The target is molybdenum cofactor biosynthesis protein D2 (MoaD2) / thiamineS from Nesterenkonia.

Target sequence: MSAETTVPDAGSTTTGAVTVRFYAGAAEAAGAEERQLPLSEGQGLDEFLSRLPELIAAPSLERVCSRSSFLVNGVRTKRETGALSPGDQLDVLPPFAGG

Starting minibinder sequence: HYRGRIFAREAAKDGKSPPRDRKTIPVEAATLREIVRLARRAARRYPGYNVIVEVRIRGRTELIAYIPANGEEPRFAELPDQ

Predicted structure:
């Protein structure tokens, strides 16, 4: 019985995870420095980030992410055009001190 | 007197594969300028790694430096005259 029909409840569309590293004020907002979080296959970065505050019960993270820069697998990636795949590493870099 | 961490995070060479290596180097210095100097040294020691630096300041953790693996211009917080 291995026929995973993908006409699913919402939980069965999650096909992997992304590791998210939060730095400095982003970690304070997230309540964690690092999380491994579920990812829908083929999810855009903006879509993932829009879900993120609810996913980890951290409403202040929405504002922090709107002002943050992002690295996907160590590559500077724009929120608007980026995408995530299972196994990716996402770094969230909030605004610099004093700025 | 400042305490912080320098993170050296391997960047994927092709941008597709998740990198595995990462280092966390605790640092302590009298000035933020010295911490930035240490961050630049770390970037030279670990070519191909992003260097990210956070420092504890007045009860908060602040992002101080980002030195990209790909040779783009480093970014630093505005430093006081110290």
């Amino acid at each position: 019985m291995s026929a995973e029909t993908t006409v699913p409840d919402a939980g069965s569309t999650t096909t992997g995870a992304v590791t998210v590293r939060f730095y400095a004020g982003a970690a304070e907002a997230a309540g964690a420095e690092e999380r491994q979080l579920p990812l829908s296959e083929g999810q855009g970065l903006d879509e993932f980030l829009s879900r993120l505050p609810e996913l980890i019960a951290a409403p202040s993270l929405e504002r922090v992410c709107s002002r943050s820069s992002f690295l996907v697998n160590g590559v500077r990636t724009k929120r608007e055009t980026g995408a995530l795949s299972p196994g990716d590493q996402l770094d969230v870099l909030p605004p610099f001190a004093g700025g | 007197h400042y305490r912080g961490r320098i993170f050296a995070r391997e960047a994927a060479k092709d941008g597709k594969s998740p990198p595995r290596d990462r280092k966390t180097i605790p640092v302590e210095a009298a000035t933020l300028r010295e911490i930035v100097r240490l961050a630049r040294r770390a970037a030279r020691r670990y070519p191909g790694y992003n260097v990210i630096v956070e420092v504890r300041i007045r009860g908060r953790t602040e992002l101080i430096a980002y030195i990209p693996a790909n040779g783009e211009e480093p970014r630093f917080a505005e430093l006081p005259d110290q």

Every structure and outcome here is a computational prediction, and none comes from an experiment.

The first mutant carries Arg9→Glu in the binder's first strand. Arg9 hydrogen-bonds to target Tyr23 and Gln89 and forms a salt bridge with Asp91, but lies near the positive Arg21. Judged against the starting design, the mutant's predicted hold is firmer, and it becomes the reference. Glu9 keeps the Gln89 bond, and binder Arg22 now reaches target Arg21 and Tyr23. Relieving repulsion from Arg21 probably outweighs placing an acid beside Asp91.

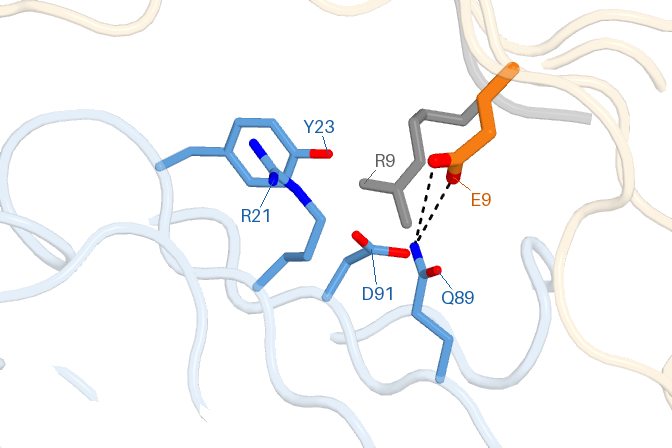
Arg9→Glu near target Arg21, Tyr23, Gln89 and Asp91, with the old side chain gray, the new one orange and target residues blue. The close-ups each come from a single predicted structure, whose polar contacts are dashed; some don't hold up in repeat predictions, and the text doesn't count them.

Ser17→Thr alters a binder loop residue that only grazes target Asn73. With it included, the binder is expected to track the reference closely, so Ser17 stays. Threonine makes the same faint contact, and its extra methyl apparently finds little use.

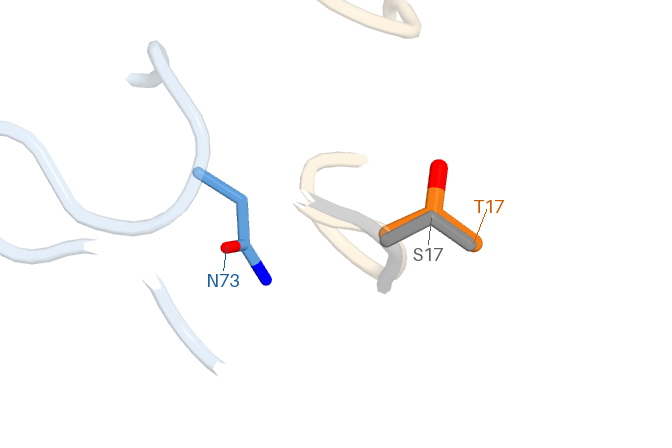
Ser17→Thr beside target Asn73.

Phe7→Tyr, Arg22→Gln and Tyr66→Phe alter three binder strands. Phe7 rests on target Tyr23, Arg22 touches Arg21 and hydrogen-bonds to Tyr23, and Tyr66 covers Leu71, Leu93 and Phe96. Grafting these onto the reference greatly loosens its modelled grip. Both new rings keep their partners, while Gln22 gives up Tyr23 and bonds to Arg21. Such modest changes do not explain so large a drop.

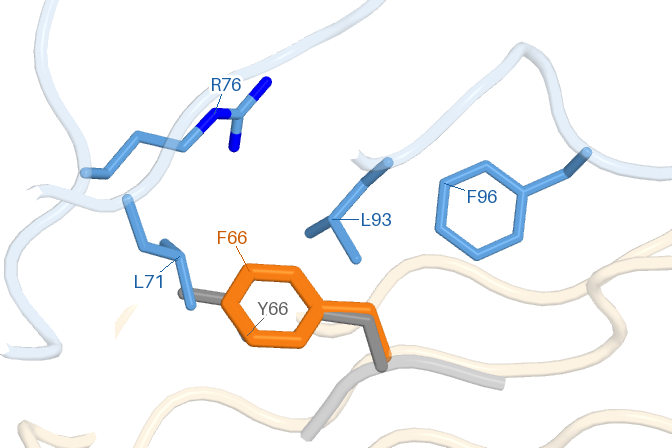
Tyr66→Phe among target Leu71, Arg76, Leu93 and Phe96.

Phe7→Ala and Arg22→Lys change the same two neighbors of target Tyr23, while Ala77→Arg replaces a loop residue lying against target Ala97. Compared with the reference, the trio is predicted to reduce affinity. Neither Ala7 nor Lys22 reaches Tyr23, and binder residues 62, 63 and 77 all lose contacts with Ala97. Either loss could be responsible.

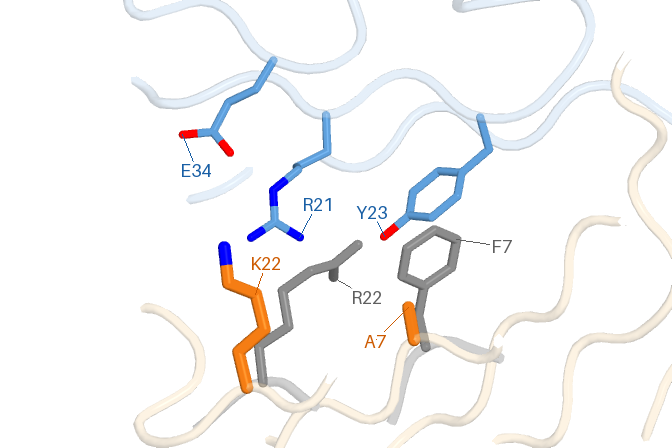
Arg22→Lys and Phe7→Ala near target Arg21, Tyr23 and Glu34.

The next mutant combines Gly15→Asn, Pro18→Thr and Glu62→Ile. In a binder loop, Gly15 hydrogen-bonds through its backbone to target Asn73, and Pro18 skims Asn73, Gly87 and Gln89. Glu62, in the fourth strand, leans on target Ala97. The computed hold is looser than the reference's. Residue 15 lets go, Ile62 hardly meets the target, and binder Leu63 loses its backbone bond to Ala97. Replacing glycine and proline may also reshape the loop.

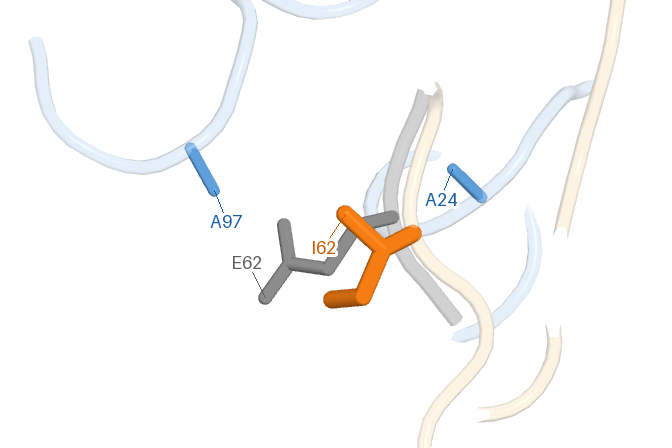
Glu62→Ile near target Ala24 and Ala97.

Glu54→Leu, in the third strand, removes a side chain that hydrogen-bonds to the backbone of target Ala24 but sits near the negative Glu33. This binder should, by prediction, keep pace with the reference, and Glu54 is retained. Leucine settles against target Tyr23, so new nonpolar contact and less repulsion may offset the missing bond.

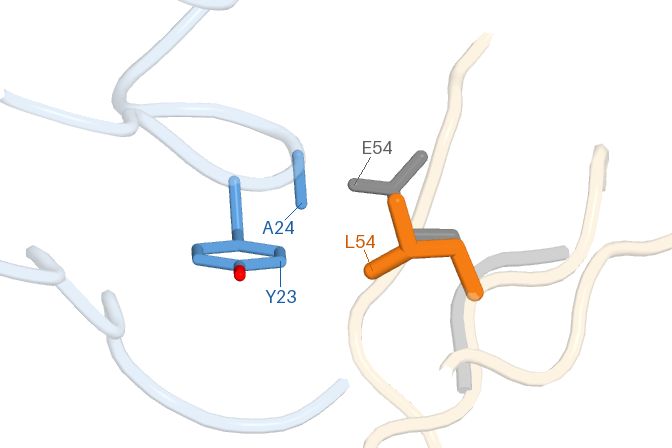
Glu54→Leu beside target Tyr23 and Ala24.

Leu63→Met changes a fourth-strand residue that nestles against target Leu93, Pro94 and Phe96 and shares a backbone hydrogen bond with Ala97. Introducing it leaves the modelled grip essentially unchanged, and Leu63 stays. Methionine preserves all these contacts and adds target Ala24, suggesting that a flexible hydrophobic chain of similar size fills the space equally well.

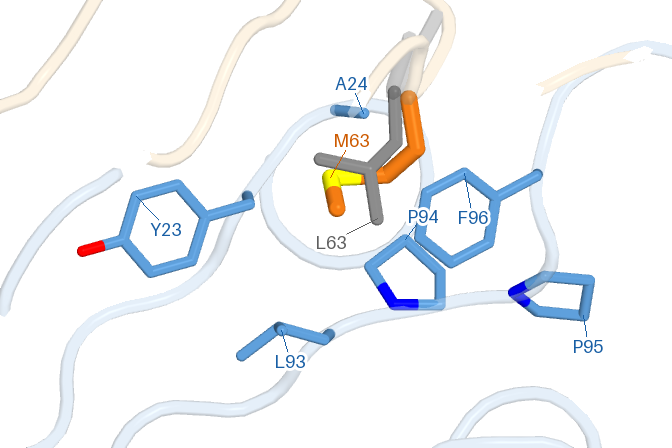
Leu63→Met among target Tyr23, Ala24, Leu93, Pro94, Pro95 and Phe96.

Ser17→Asn revisits the loop position at the fringe of target Asn73. It is predicted to preserve affinity and is not adopted. The contact remains marginal, and new links from binder Arg56 and Thr61 to target Glu28 bring no clear benefit. Position 17 seems indifferent among small polar residues.

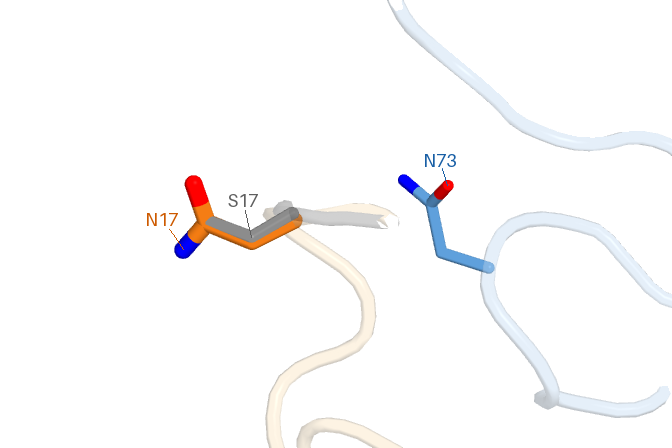
Ser17→Asn beside target Asn73.

Ile52→Asn puts an amide in the third strand, where isoleucine sits against target Tyr23 and Leu93. Judged against the reference, the predicted hold is far looser. Asn52 still meets Tyr23, but both it and binder Tyr66 lose Leu93. The likely cause is a polar group intruding on a hydrophobic cluster, since burying an amide without hydrogen-bond partners is costly.

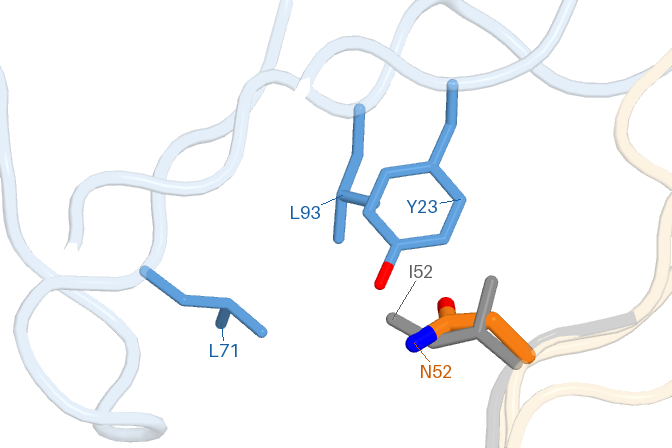
Ile52→Asn near target Tyr23, Leu71 and Leu93.

Glu9→Lys, Glu62→Gly and Glu72→Lys remove three binder acids. Glu9 bonds to target Gln89, Glu62 rests on Ala97, and Glu72, in a loop, brushes Arg76. With all three mutations, the binder is expected to underperform the reference. Lys9 forms a salt bridge with target Asp91, but binder Arg22 loses Tyr23, Gly62 makes only faint contact and Lys72 makes no lasting one. This fits the earlier preference for an acid at position 9, although that mutation is not isolated here.

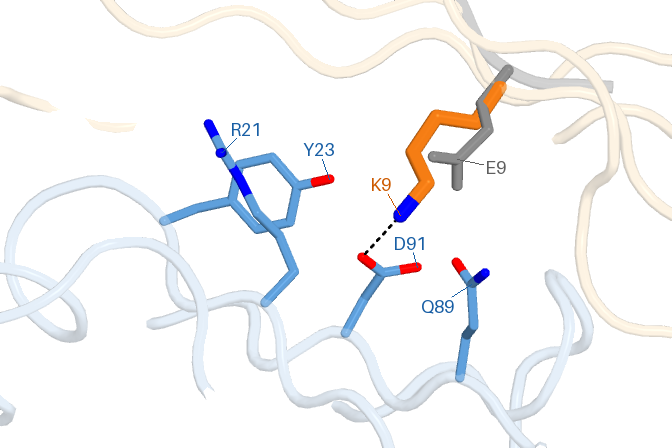
Glu9→Lys near target Arg21, Tyr23, Gln89 and Asp91.

Thr61→Asn comes with Ala77→Ser and Glu78→Pro. Thr61, in the fourth strand, touches target Ala24 and bonds through its backbone to Glu28. In the binder's last loop, Ala77 lies against target Ala97, and Glu78 skims Ala97 and Gly98. Grafting these onto the reference improves its predicted grip, and all three are carried forward in the new reference. Asn61 makes little contact, but Ser77 hydrogen-bonds to the backbone of Ala97, Pro78 lies against Gly98 and Gly99, and binder Leu79 joins in at Ala97 and Gly98. Closer contact with the target's C-terminal tail is the probable reason, though no single mutation can be credited.

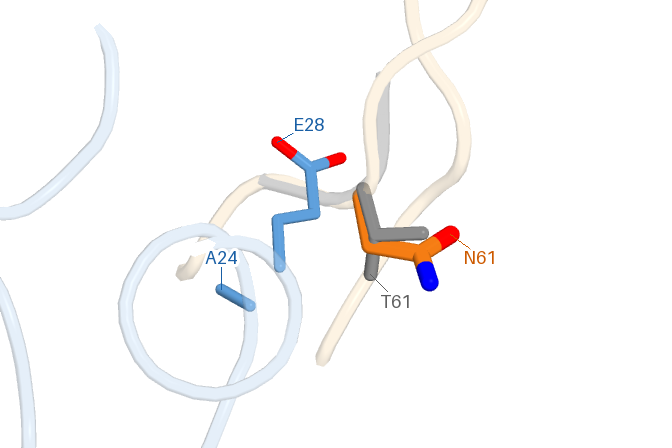
Thr61→Asn near target Ala24 and Glu28.

Gly15→Ser, Tyr66→Arg and Arg75→Lys are tested together. Gly15 bonds to target Asn73, Tyr66 covers Leu71, Leu93 and Phe96, and Arg75, in a loop, leans on Phe96 near the positive Arg76. Compared with the reference, the set is predicted to lower affinity. Lys75 keeps Phe96, but Ser15 disengages, Arg66 misses Leu93, and binder Asn50 loses its bond to the backbone of target Gly74. A charged chain plausibly suits this nonpolar patch less well than a ring.

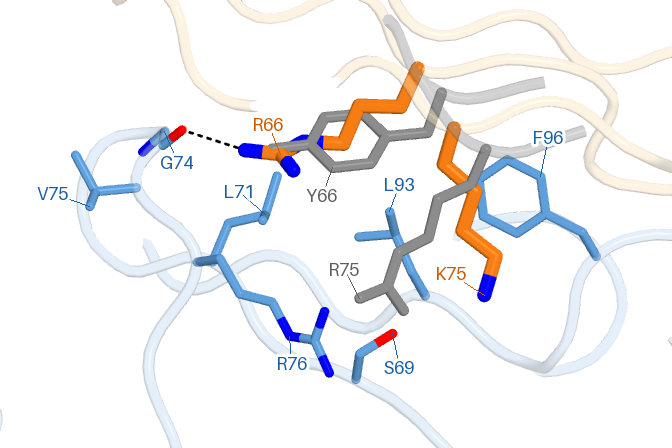
Tyr66→Arg and Arg75→Lys near target Ser69, Leu71, Gly74, Val75, Arg76, Leu93 and Phe96.

Another mutant joins Ala11→Gly, Ile52→Glu and Tyr66→Phe. Ala11, in a loop, grazes target Asn73 and Gly74, while Ile52 and Tyr66 meet over Leu93. Its computed hold is much looser than the reference's, and no reliable bound arrangement emerges. Burying a charge at position 52 is a natural suspect, given the asparagine result, but Tyr66→Phe also appeared in an earlier steep decline.

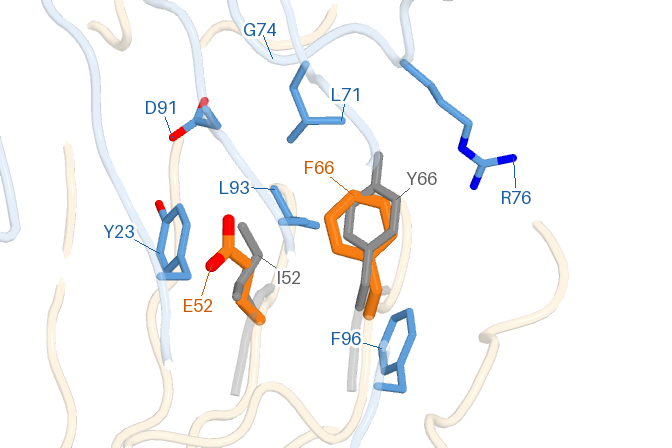
Tyr66→Phe and Ile52→Glu, laid onto the earlier design's pose, near target Tyr23, Leu71, Gly74, Arg76, Asp91, Leu93 and Phe96.

Glu62→Val, Ala65→Val and Arg75→Val all face the target's tail. Glu62 touches target Ala97, Ala65 in the same strand brushes Phe96, and Arg75 rests on Phe96. As long as these are included, the binder is expected to fall far behind the reference. Val75 keeps Phe96, but Val62 loses Ala97, binder Leu79 loses Ala97 and Gly98, and binder Tyr66 loses Leu93. The branched side chains may shift how the tail lies.

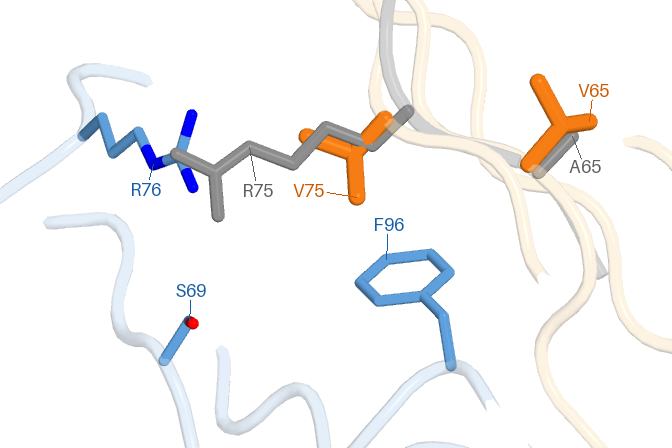
Arg75→Val and Ala65→Val near target Ser69, Arg76 and Phe96.

Arg22→Ala trims the second-strand side chain that lies along target Arg21 and hydrogen-bonds to Tyr23. Making this change loosens the modelled grip. Alanine has no lasting contact, and a new bond from binder Glu9 to Tyr23 does not compensate. Arginine's reach and hydrogen bonding seem worth more than its repulsion from Arg21 costs.

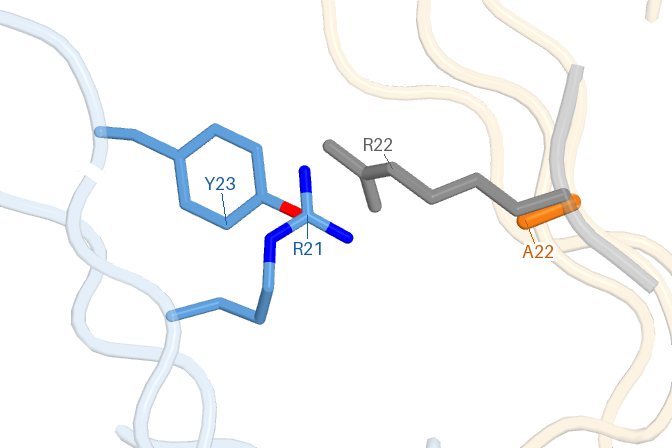
Arg22→Ala near target Arg21 and Tyr23.

Arg22→Tyr and Ile52→Leu alter two partners of target Tyr23, the second also touching Leu93, while Phe76→Gly removes a loop ring that just reaches target Phe96. Together they are predicted to reduce affinity sharply, and the binder cannot be placed on the target with confidence. Leucine is still hydrophobic, so shape may matter at position 52, but the other two mutations could equally be the cause.

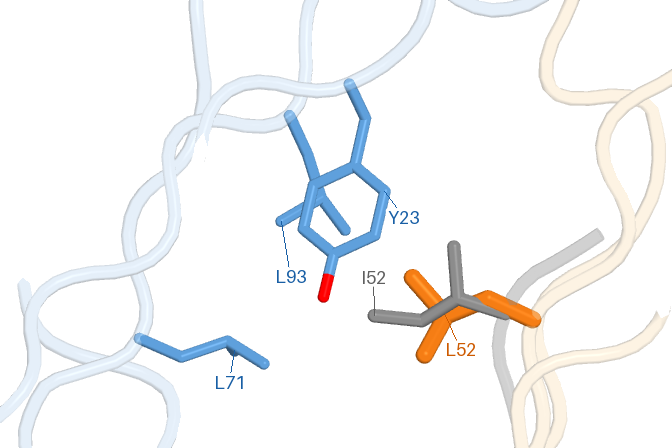
Ile52→Leu, laid onto the earlier design's pose, near target Tyr23, Leu71 and Leu93.

Glu73→Gln neutralizes a binder loop residue with no persistent target contact. Against the reference, the predicted hold is neither firmer nor looser, and Glu73 stays. Glutamine also makes no lasting contact, so this charge probably matters little.

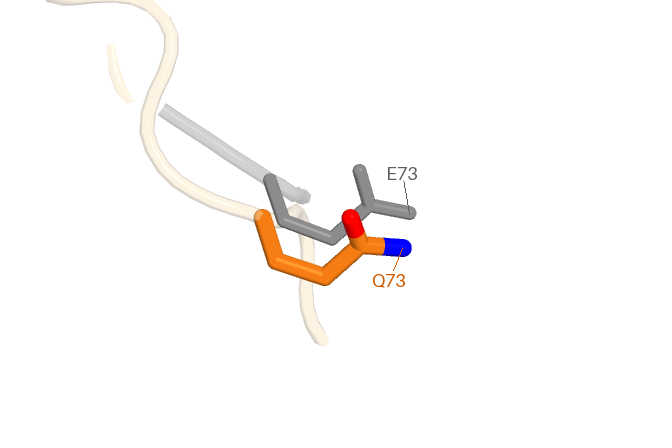
Glu73→Gln, with no target residue close enough to draw.

Pro19→Leu replaces a loop proline that fits against target Asn73 and Gln89. With leucine there, the binder is expected to trail the reference. Leu19 leaves the interface, although binder Ala11 and Ala12 gain contacts with target Gly74 and Asn73, respectively. Proline's rigid ring probably both supplies a contact surface and holds the loop in position.

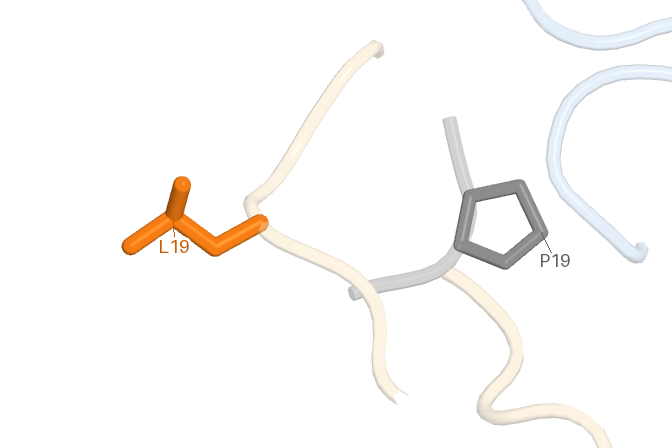
Pro19→Leu, with the old binder laid onto the new pose and no target residue close enough to draw.

Arg5→Ile, Leu63→Trp and Arg75→Tyr span the interface. Arg5, in the first strand, forms a salt bridge with target Glu33, Leu63 contacts Leu93, Pro94, Phe96 and Ala97, and Arg75 rests on Phe96. Grafting them onto the reference greatly loosens its computed grip. The salt bridge disappears, Trp63 loses Phe96 and the Ala97 backbone bond, Tyr75 turns to target Ser69 and Arg76, and binder Ile52 loses Leu93. Tryptophan may be too bulky where methionine fits, though its effect is not isolated.

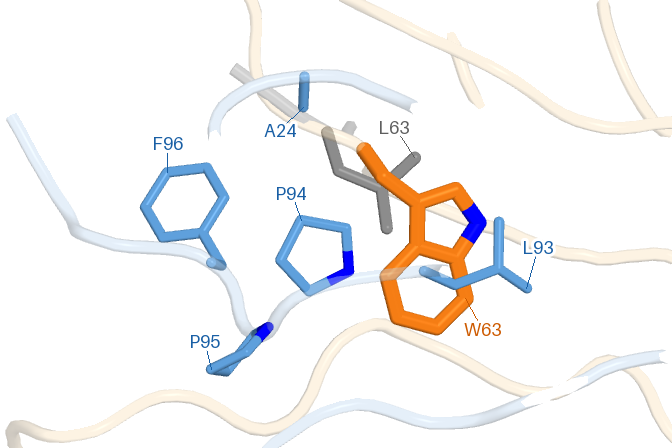
Leu63→Trp among target Ala24, Leu93, Pro94, Pro95 and Phe96.

The best design overall carries Arg9→Glu, Thr61→Asn, Ala77→Ser and Glu78→Pro. It is predicted to bind better than the start, and its interface is modelled with confidence.

Final sequence: HYRGRIFAEEAAKDGKSPPRDRKTIPVEAATLREIVRLARRAARRYPGYNVIVEVRIRGRNELIAYIPANGEEPRFSPLPDQ

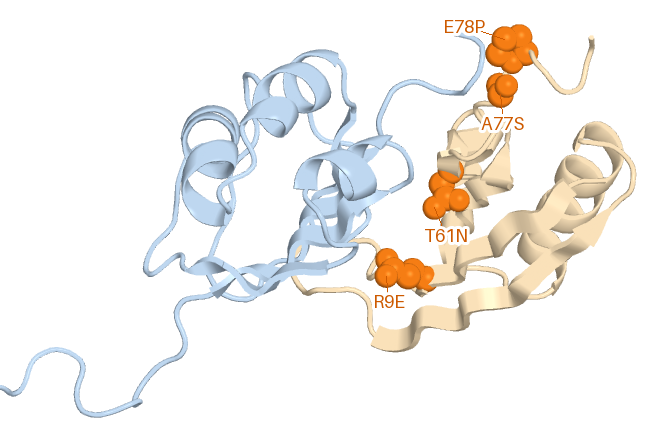
The final complex, with the target pale blue, the binder pale orange and side chains that differ from the start as orange spheres.

For this target, the predictions favor a hydrophobic center, with binder Ile52, Leu63 and Tyr66 covering target Tyr23, Leu71, Leu93, Pro94 and Phe96, and Phe7 also resting on Tyr23. Position 52 has the clearest need for a nonpolar side chain, while position 63 accepts leucine or methionine.

Around that center, they favor glutamate at binder position 9, which forms a salt bridge with target Arg21 in the final model, a long hydrogen-bonding arginine at 22 and a rigid proline at 19. Along the target's tail, they favor the Leu63 backbone bond to Ala97 and close contact from Ser77, Pro78 and Leu79. The final model also pairs binder Arg5 with target Glu33 and binder Glu72 with target Arg76, though neither pair is tested alone. Binder positions 17, 54 and 73 tolerate the substitutions tried.

The predictions argue against a polar residue at binder position 52, a positive charge at 9, alanine at 22 and leucine at 19. Evidence from combined mutations, which is less certain, also discourages replacing Gly15, Glu62, Tyr66 or Arg75, or putting a bulky ring at 63.